The starting design was an 83-residue minibinder that sat with one of its strands paired against a strand of its target, a C39 family peptidase from Lentilactobacillus parafarraginis.

The binder began as: MSKKYRVKFELKNGEKFVFKKGILFYIIDDEDKSTAFTEEELLEILEIFGIPPEEVLSKPKYTYNDKSGKLKIEEVDEDEEEQ

The target's sequence was: MGIMFNYKNYVSQLDETDCGAAALSMILRAYKSKVSIAKIRSVAQTDKNGTTALGLVNAAAHFKIDTKVVKASKSFFSNLPSGISLPIIAHVDKDNGLLHYVVITAVHKNYLVVADPDLTVKVHRVTIDEFDHIWTGIAFLMTRMQDYKP

In silico complex, binder last:
């Protein structure tokens, strides 16, 4: 199952400020790089308020990951454009503007497999309709640069 | 008549720009390939990055400072008048 196969690349946040760093660590592990949350936090300038989107993009570039961003409706998942590689990072709003990042590890016809850095949630299935309730419509599509070295 | 905008990020690893193709915003190195965005598209970019428009568009030189770098928005010159 999708949940089971993605657990090996799972990285949990240490506290709520680490969600972005943990999400990027999961992307890097999918690309065969083992980079600690501590190192990602340093590059992203993560502090007690978390990781900004700019920090996330900057950290990705540091590790030779190209970022494309999208603002879309849930139909993005129902009709995933060709050439989009998983995993991707999705931005969610859990409590009226609380910045949180999750990783979409698989997209199926009616549901997603989501790796949430939150230890109380972890890797789980969620219907596209249910995910849409928290999804801001923002996703970060992260792929290796030509000079990427694991 | 309509104003356009280019977006630049000044990051630790150098300058990056934004190019749009379809629904995707690419973060690229080549300034010459950057997109001149409509105001609506610019607001979408700001939303993606969690940047309130008033923190940028109301300030001289359209700048926003983040811990990881600086965002700068440059108007595309449509005005033929000169001082």

Every structure and binding effect here came from computation rather than measurement.

On the binder's third strand, Phe25 and Ile27 made backbone hydrogen bonds with the target's Val69 and Thr67. The binder's first helix laid Ile48 and Phe49 on nearby hydrophobic residues, while its Glu47 formed a salt bridge with target Lys71. From the binder's first strand, Phe9 and Leu11 reached Leu54 on a target helix. This design was the first baseline.

The first mutant, L11G, was predicted to bind worse. Leu11 had rested against the target's Leu54 and Asn58, and glycine kept no steady contact. Binder Ser68 traded some contacts nearby, but that apparently could not make up for a missing side chain and a more flexible strand.

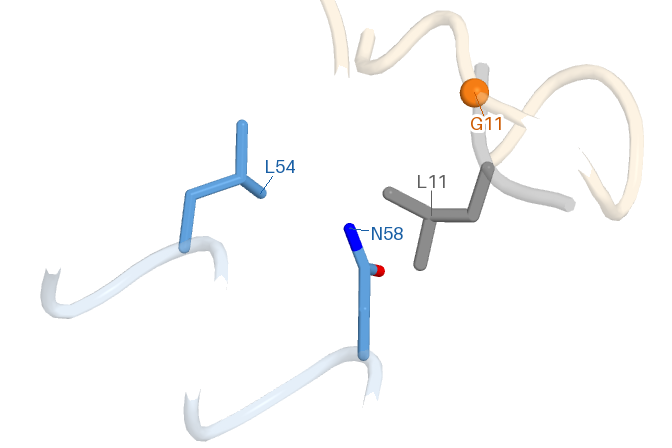
L11G beside target Leu54 and Asn58, with the old side chain gray, the new residue orange and the target's residues blue. Throughout, dashed lines are the polar contacts of just the one model drawn; the text goes by what most predictions agree on, which may be fewer bonds.

Two positions back, F9R was predicted to weaken binding greatly. Phe9 had leaned on target Leu54, and with arginine the binder could not be placed reliably. A charged group was probably a poor partner for that nonpolar side chain.

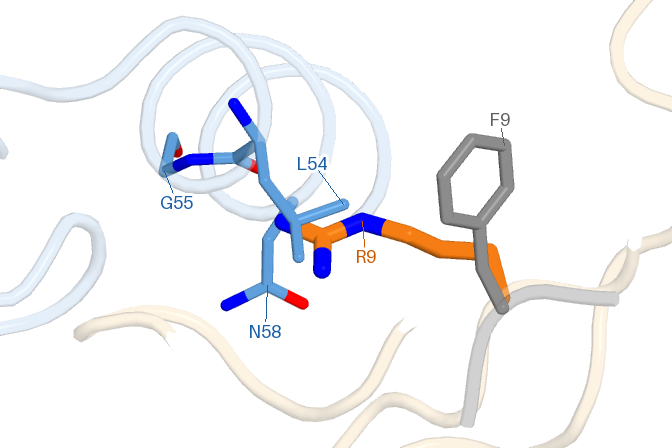
F9R with target Leu54, Gly55 and Asn58.

Y64H, on the fourth strand, was predicted to bind far better, and it became the baseline. Neither tyrosine nor histidine touched the target steadily. Elsewhere, binder Ile23, Glu47 and Ile48 gained packing against target Pro81, Lys71 and Val70, respectively, while binder Lys67 and Ser68 gave up some contacts. The effect may have come through the binder's own fold, since no direct contact explained it.

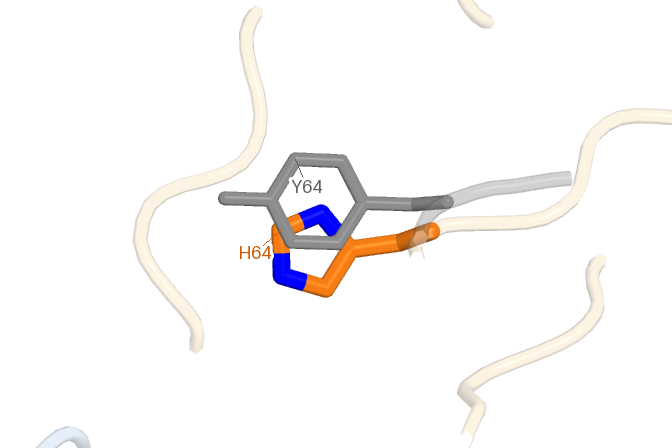
Y64H, with no target residue near enough to draw.

With I27M, predicted binding became much weaker. Ile27 had packed against target Val57 and Thr67 and shared a backbone hydrogen bond with Thr67. Methionine kept only Val57, and the recently gained packing of binder Ile23 and Ile48 disappeared. Isoleucine branches close to the backbone and favors strands, so it may have held the pairing in a way that flexible methionine could not.

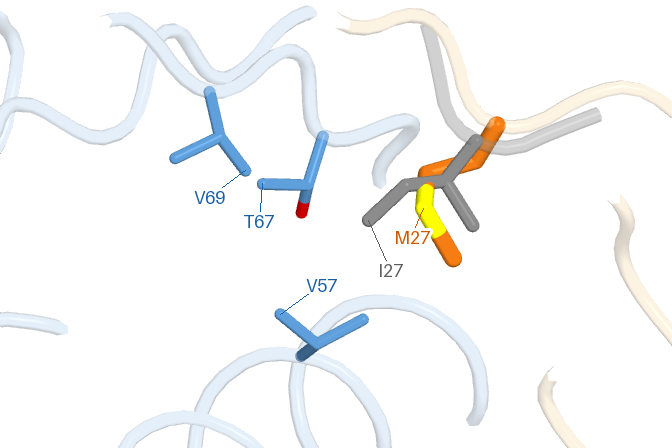
I27M with target Val57, Thr67 and Val69.

The loop swap S68T was predicted to weaken binding. Binder Ser68 had touched target Gln45 and Asn58 and hydrogen-bonded to the backbone of Gly55. Threonine packed against these and Ala44 without that bond, while binder Ile27, Phe49 and Asp66 each lost some packing. Its extra methyl group may have crowded the site and nudged the rest of the interface.

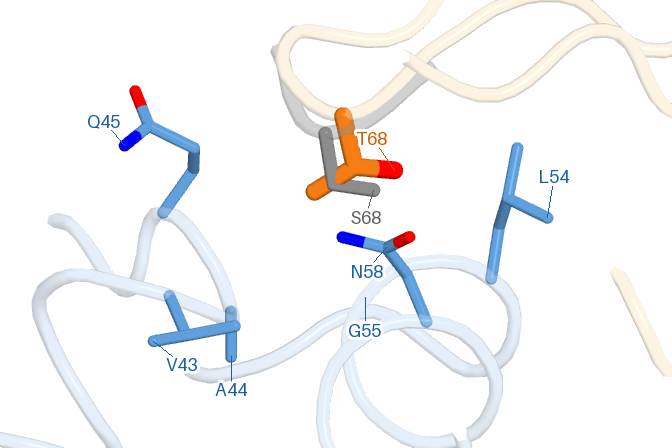
S68T among target Ala44, Gln45, Gly55 and Asn58.

In the first helix, F49L was predicted to bind far worse. Phe49 had covered the target's Ala53, Leu54, Val57 and Val69, and the mutant had no dependable bound position. Leucine is also hydrophobic, so the size and shape of the ring seemed to matter for spanning this patch between target helix and strand.

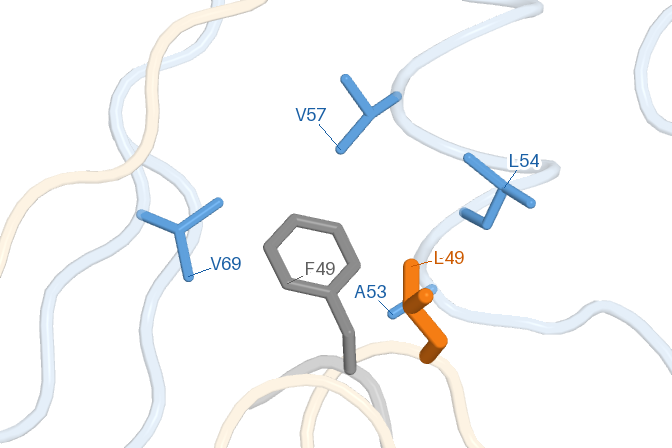
F49L with target Ala53, Leu54, Val57 and Val69.

L24I, on the third strand, left predicted binding about the same, and the baseline kept leucine. Both side chains touched target Val70, but isoleucine exchanged the target's Pro81 and Ile84 for Lys68 and Leu141. Binder Lys12 gained contacts while binder Ile27 lost its hold on target Thr67, so gains and losses may have cancelled.

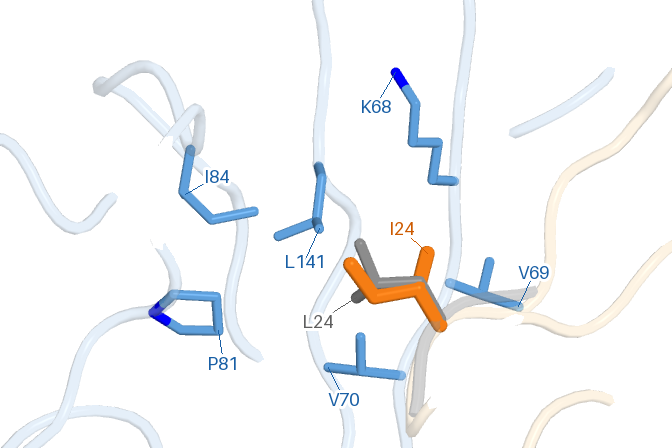
L24I among target Lys68, Val70, Pro81, Ile84 and Leu141.

A mutant combining Y26F and E47M was predicted to bind much worse. Tyr26 had lain against target Lys68, and Glu47 had paired its charge with target Lys71. Without the hydroxyl and the charge, the binder's placement became uncertain. The lost salt bridge was a plausible cause, but the two swaps could not be separated.

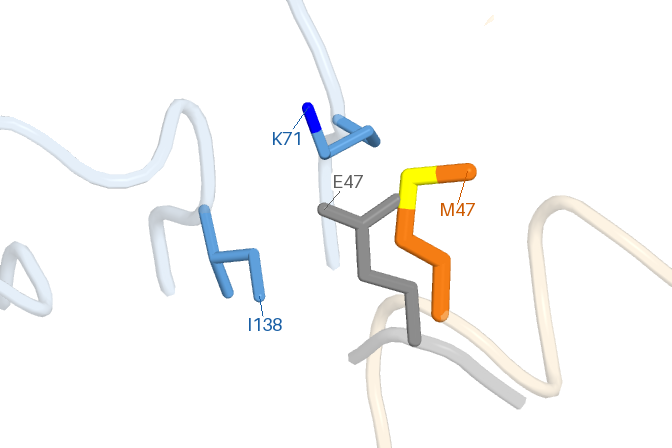
E47M with target Lys71 and Ile138.

I48P was predicted to weaken binding severely. Ile48 had nestled among the target's Val69, Val70, Lys71 and Ile138, and no trustworthy complex emerged with proline. Proline cannot donate a backbone hydrogen bond, so it probably distorted the binder's helix as well as removing that packing.

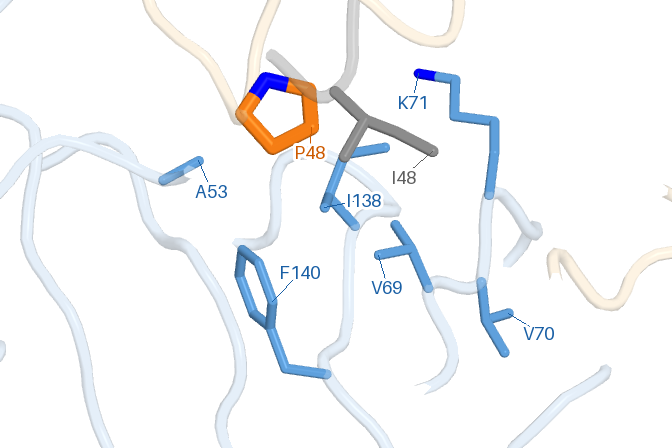
I48P with target Val69, Val70, Lys71 and Ile138.

Together, F25D and I27Y were predicted to bind far worse. The binder shifted, and both positions lost their backbone hydrogen bonds to the target strand. Asp25 had no steady contact, and Tyr27 lay on target Val69, formerly the partner of Phe25. The new charge, the added bulk or both could have undone the pairing.

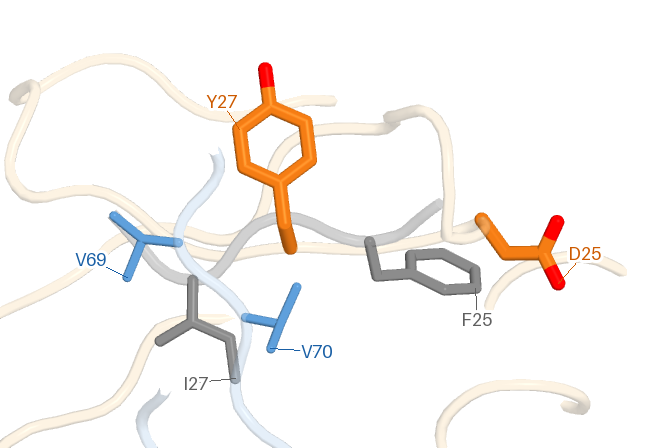
F25D and I27Y with target Val69 and Val70.

Back on the first strand, F9L was predicted to strengthen binding, and it joined Y64H in the baseline. Leucine touched target Leu54 just as phenylalanine had, and binder Phe49 lost its contact with target Val69, so the contacts offered no clear reason. Taken with the arginine mutant, this suggested that position 9 needed a nonpolar side chain, and that a smaller one fitted more comfortably.

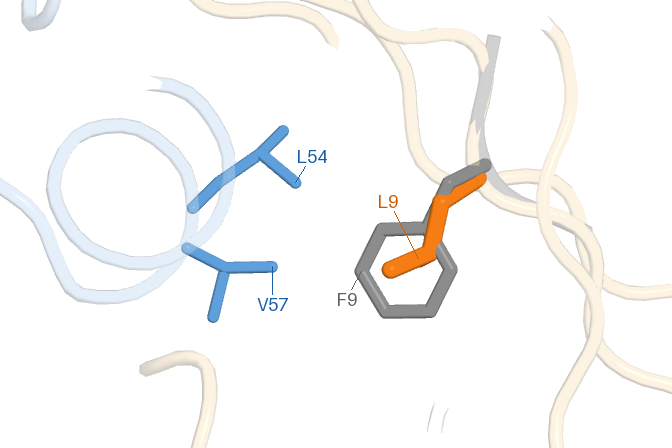
F9L with target Leu54 and Val57.

S68A made little difference to predicted binding and was not kept. Alanine still touched target Gln45 but lost Asn58 and the hydrogen bond to Gly55, while binder Leu11 and Leu24 gained packing on target Leu54 and Ile84. The hydroxyl therefore looked dispensable, which pointed to bulk as threonine's problem.

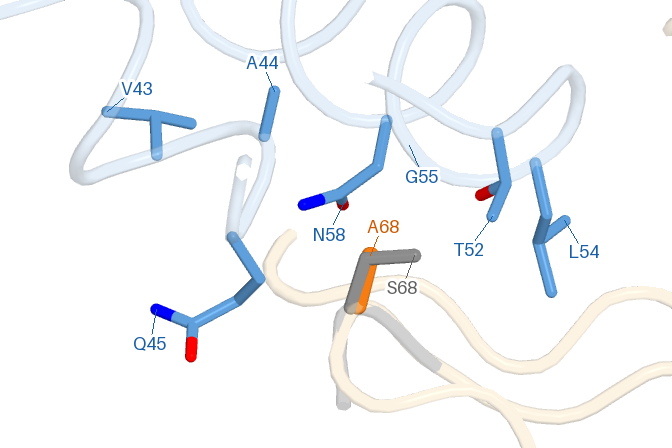
S68A among target Gln45, Gly55 and Asn58.

The pair K16R and F37L was predicted to bind better, and both swaps entered the baseline. On the second strand, Lys16 had made no steady contact, and arginine only grazed target Ala61. Loop position 37 had no steady contact before or after. Binder Lys12 gained a hydrogen bond to the backbone of target Val43, which may have helped, but neither swap could be credited alone.

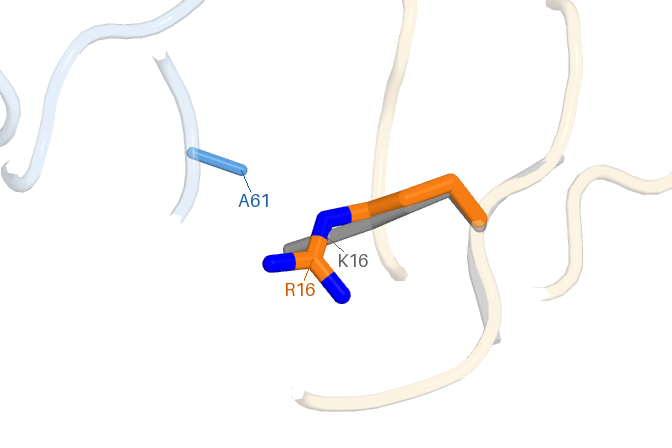
K16R beside target Ala61.

For F25E, the prediction was far weaker binding. Phe25 had both packed against target Val69 and bonded to its backbone, whereas glutamate made no lasting contact and the binder sat differently. Although glutamate has the same backbone, the pairing apparently depended on a nonpolar side chain to support it.

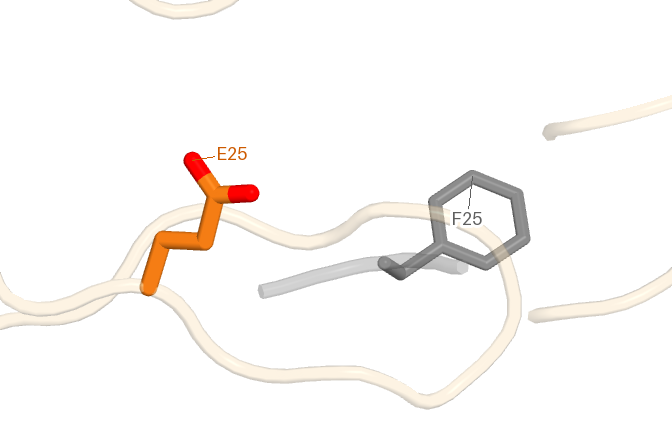
F25E, with no target residue within drawing distance.

Next door, Y26S was predicted to bind much worse. The contact with target Lys68 vanished, and the serine ended up against target Leu54 in a rearranged complex. An aromatic ring can lie along the carbon chain of a lysine, and serine was probably too small to replace it.

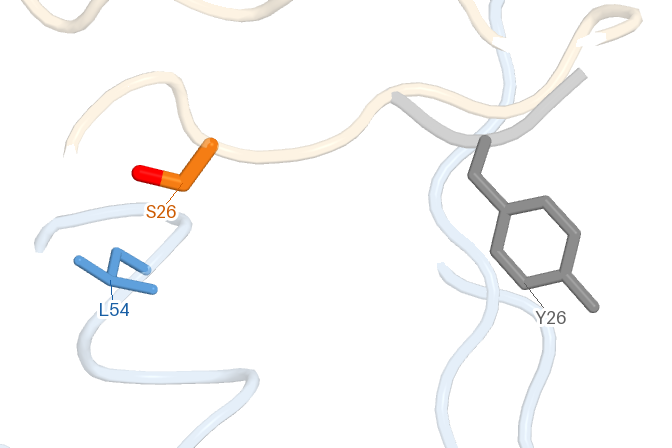
Y26S with target Leu54.

R16E with Y26D was predicted to weaken binding sharply. The binder moved, Glu16 lost the light touch on target Ala61, and Asp26 merely brushed target Lys68 and Val69. A negative charge near that lysine did not appear to substitute for the ring, though the swap at position 16 may have shared the blame.

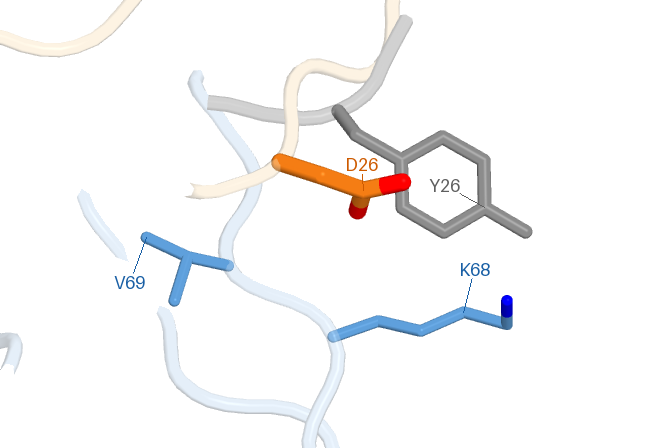
Y26D with target Lys68 and Val69.

The mutant carrying F25E and I48Q was predicted to bind far worse. In its altered position, Glu25 had no steady contact, and Gln48 only skimmed target Lys71, Ala72 and Ser73. Both original side chains had packed on target Val69. Since F25E alone had already caused a large predicted loss, the glutamine's share was unclear.

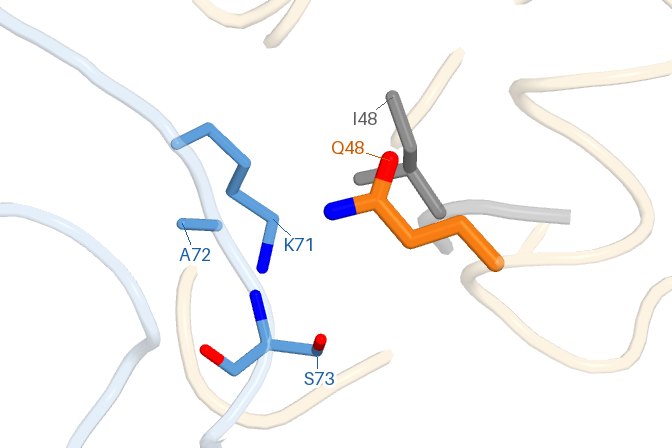
I48Q with target Lys71, Ala72 and Ser73.

I27Q was predicted to weaken binding greatly. The binder settled differently, and glutamine kept neither the packing on target Val57 and Thr67 nor the backbone hydrogen bond. As with methionine, a long, flexible side chain seemed a poor replacement for isoleucine, and this one was polar too.

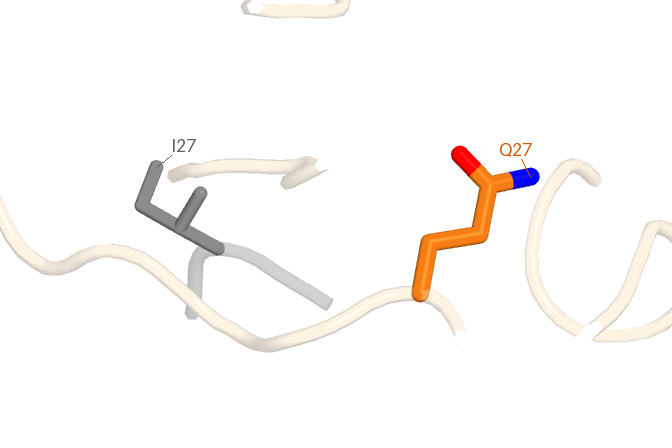
I27Q, with no target residue close enough to show.

The best design carried F9L, K16R, F37L and Y64H. Its interface was modelled with confidence, and it was predicted to bind far better than the start.

Its sequence was: MSKKYRVKLELKNGERFVFKKGILFYIIDDEDKSTALTEEELLEILEIFGIPPEEVLSKPKYTHNDKSGKLKIEEVDEDEEEQ

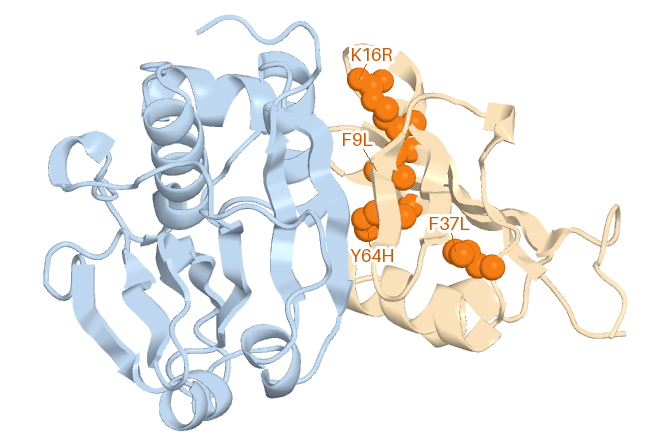
The final complex, with the target pale blue, the binder pale orange and the side chains changed by F9L, K16R, F37L and Y64H as orange spheres.

So what did this target want from a binder? The predictions favored a strand paired with the target's Thr67 and Val69, carrying hydrophobic Phe25, aromatic Tyr26 against target Lys68, and branched Ile27 against target Val57. They also favored an intact binder helix, with Ile48 on the target's strands and the full ring of Phe49 over target Ala53, Leu54 and Val57. Binder Glu47 opposite target Lys71 seemed worth keeping, although it was never changed alone.

Around that core, the predictions favored leucines at binder positions 9 and 11 and a small residue, serine or alanine, at 68, while 24 accepted leucine or isoleucine. The gains came from a smaller hydrophobic residue at 9 and from positions with little or no target contact. The swaps to avoid were those that put charged or polar groups on the nonpolar contacts, shrank the rings at 26 or 49, replaced Ile27 with a flexible side chain, or set proline in the helix.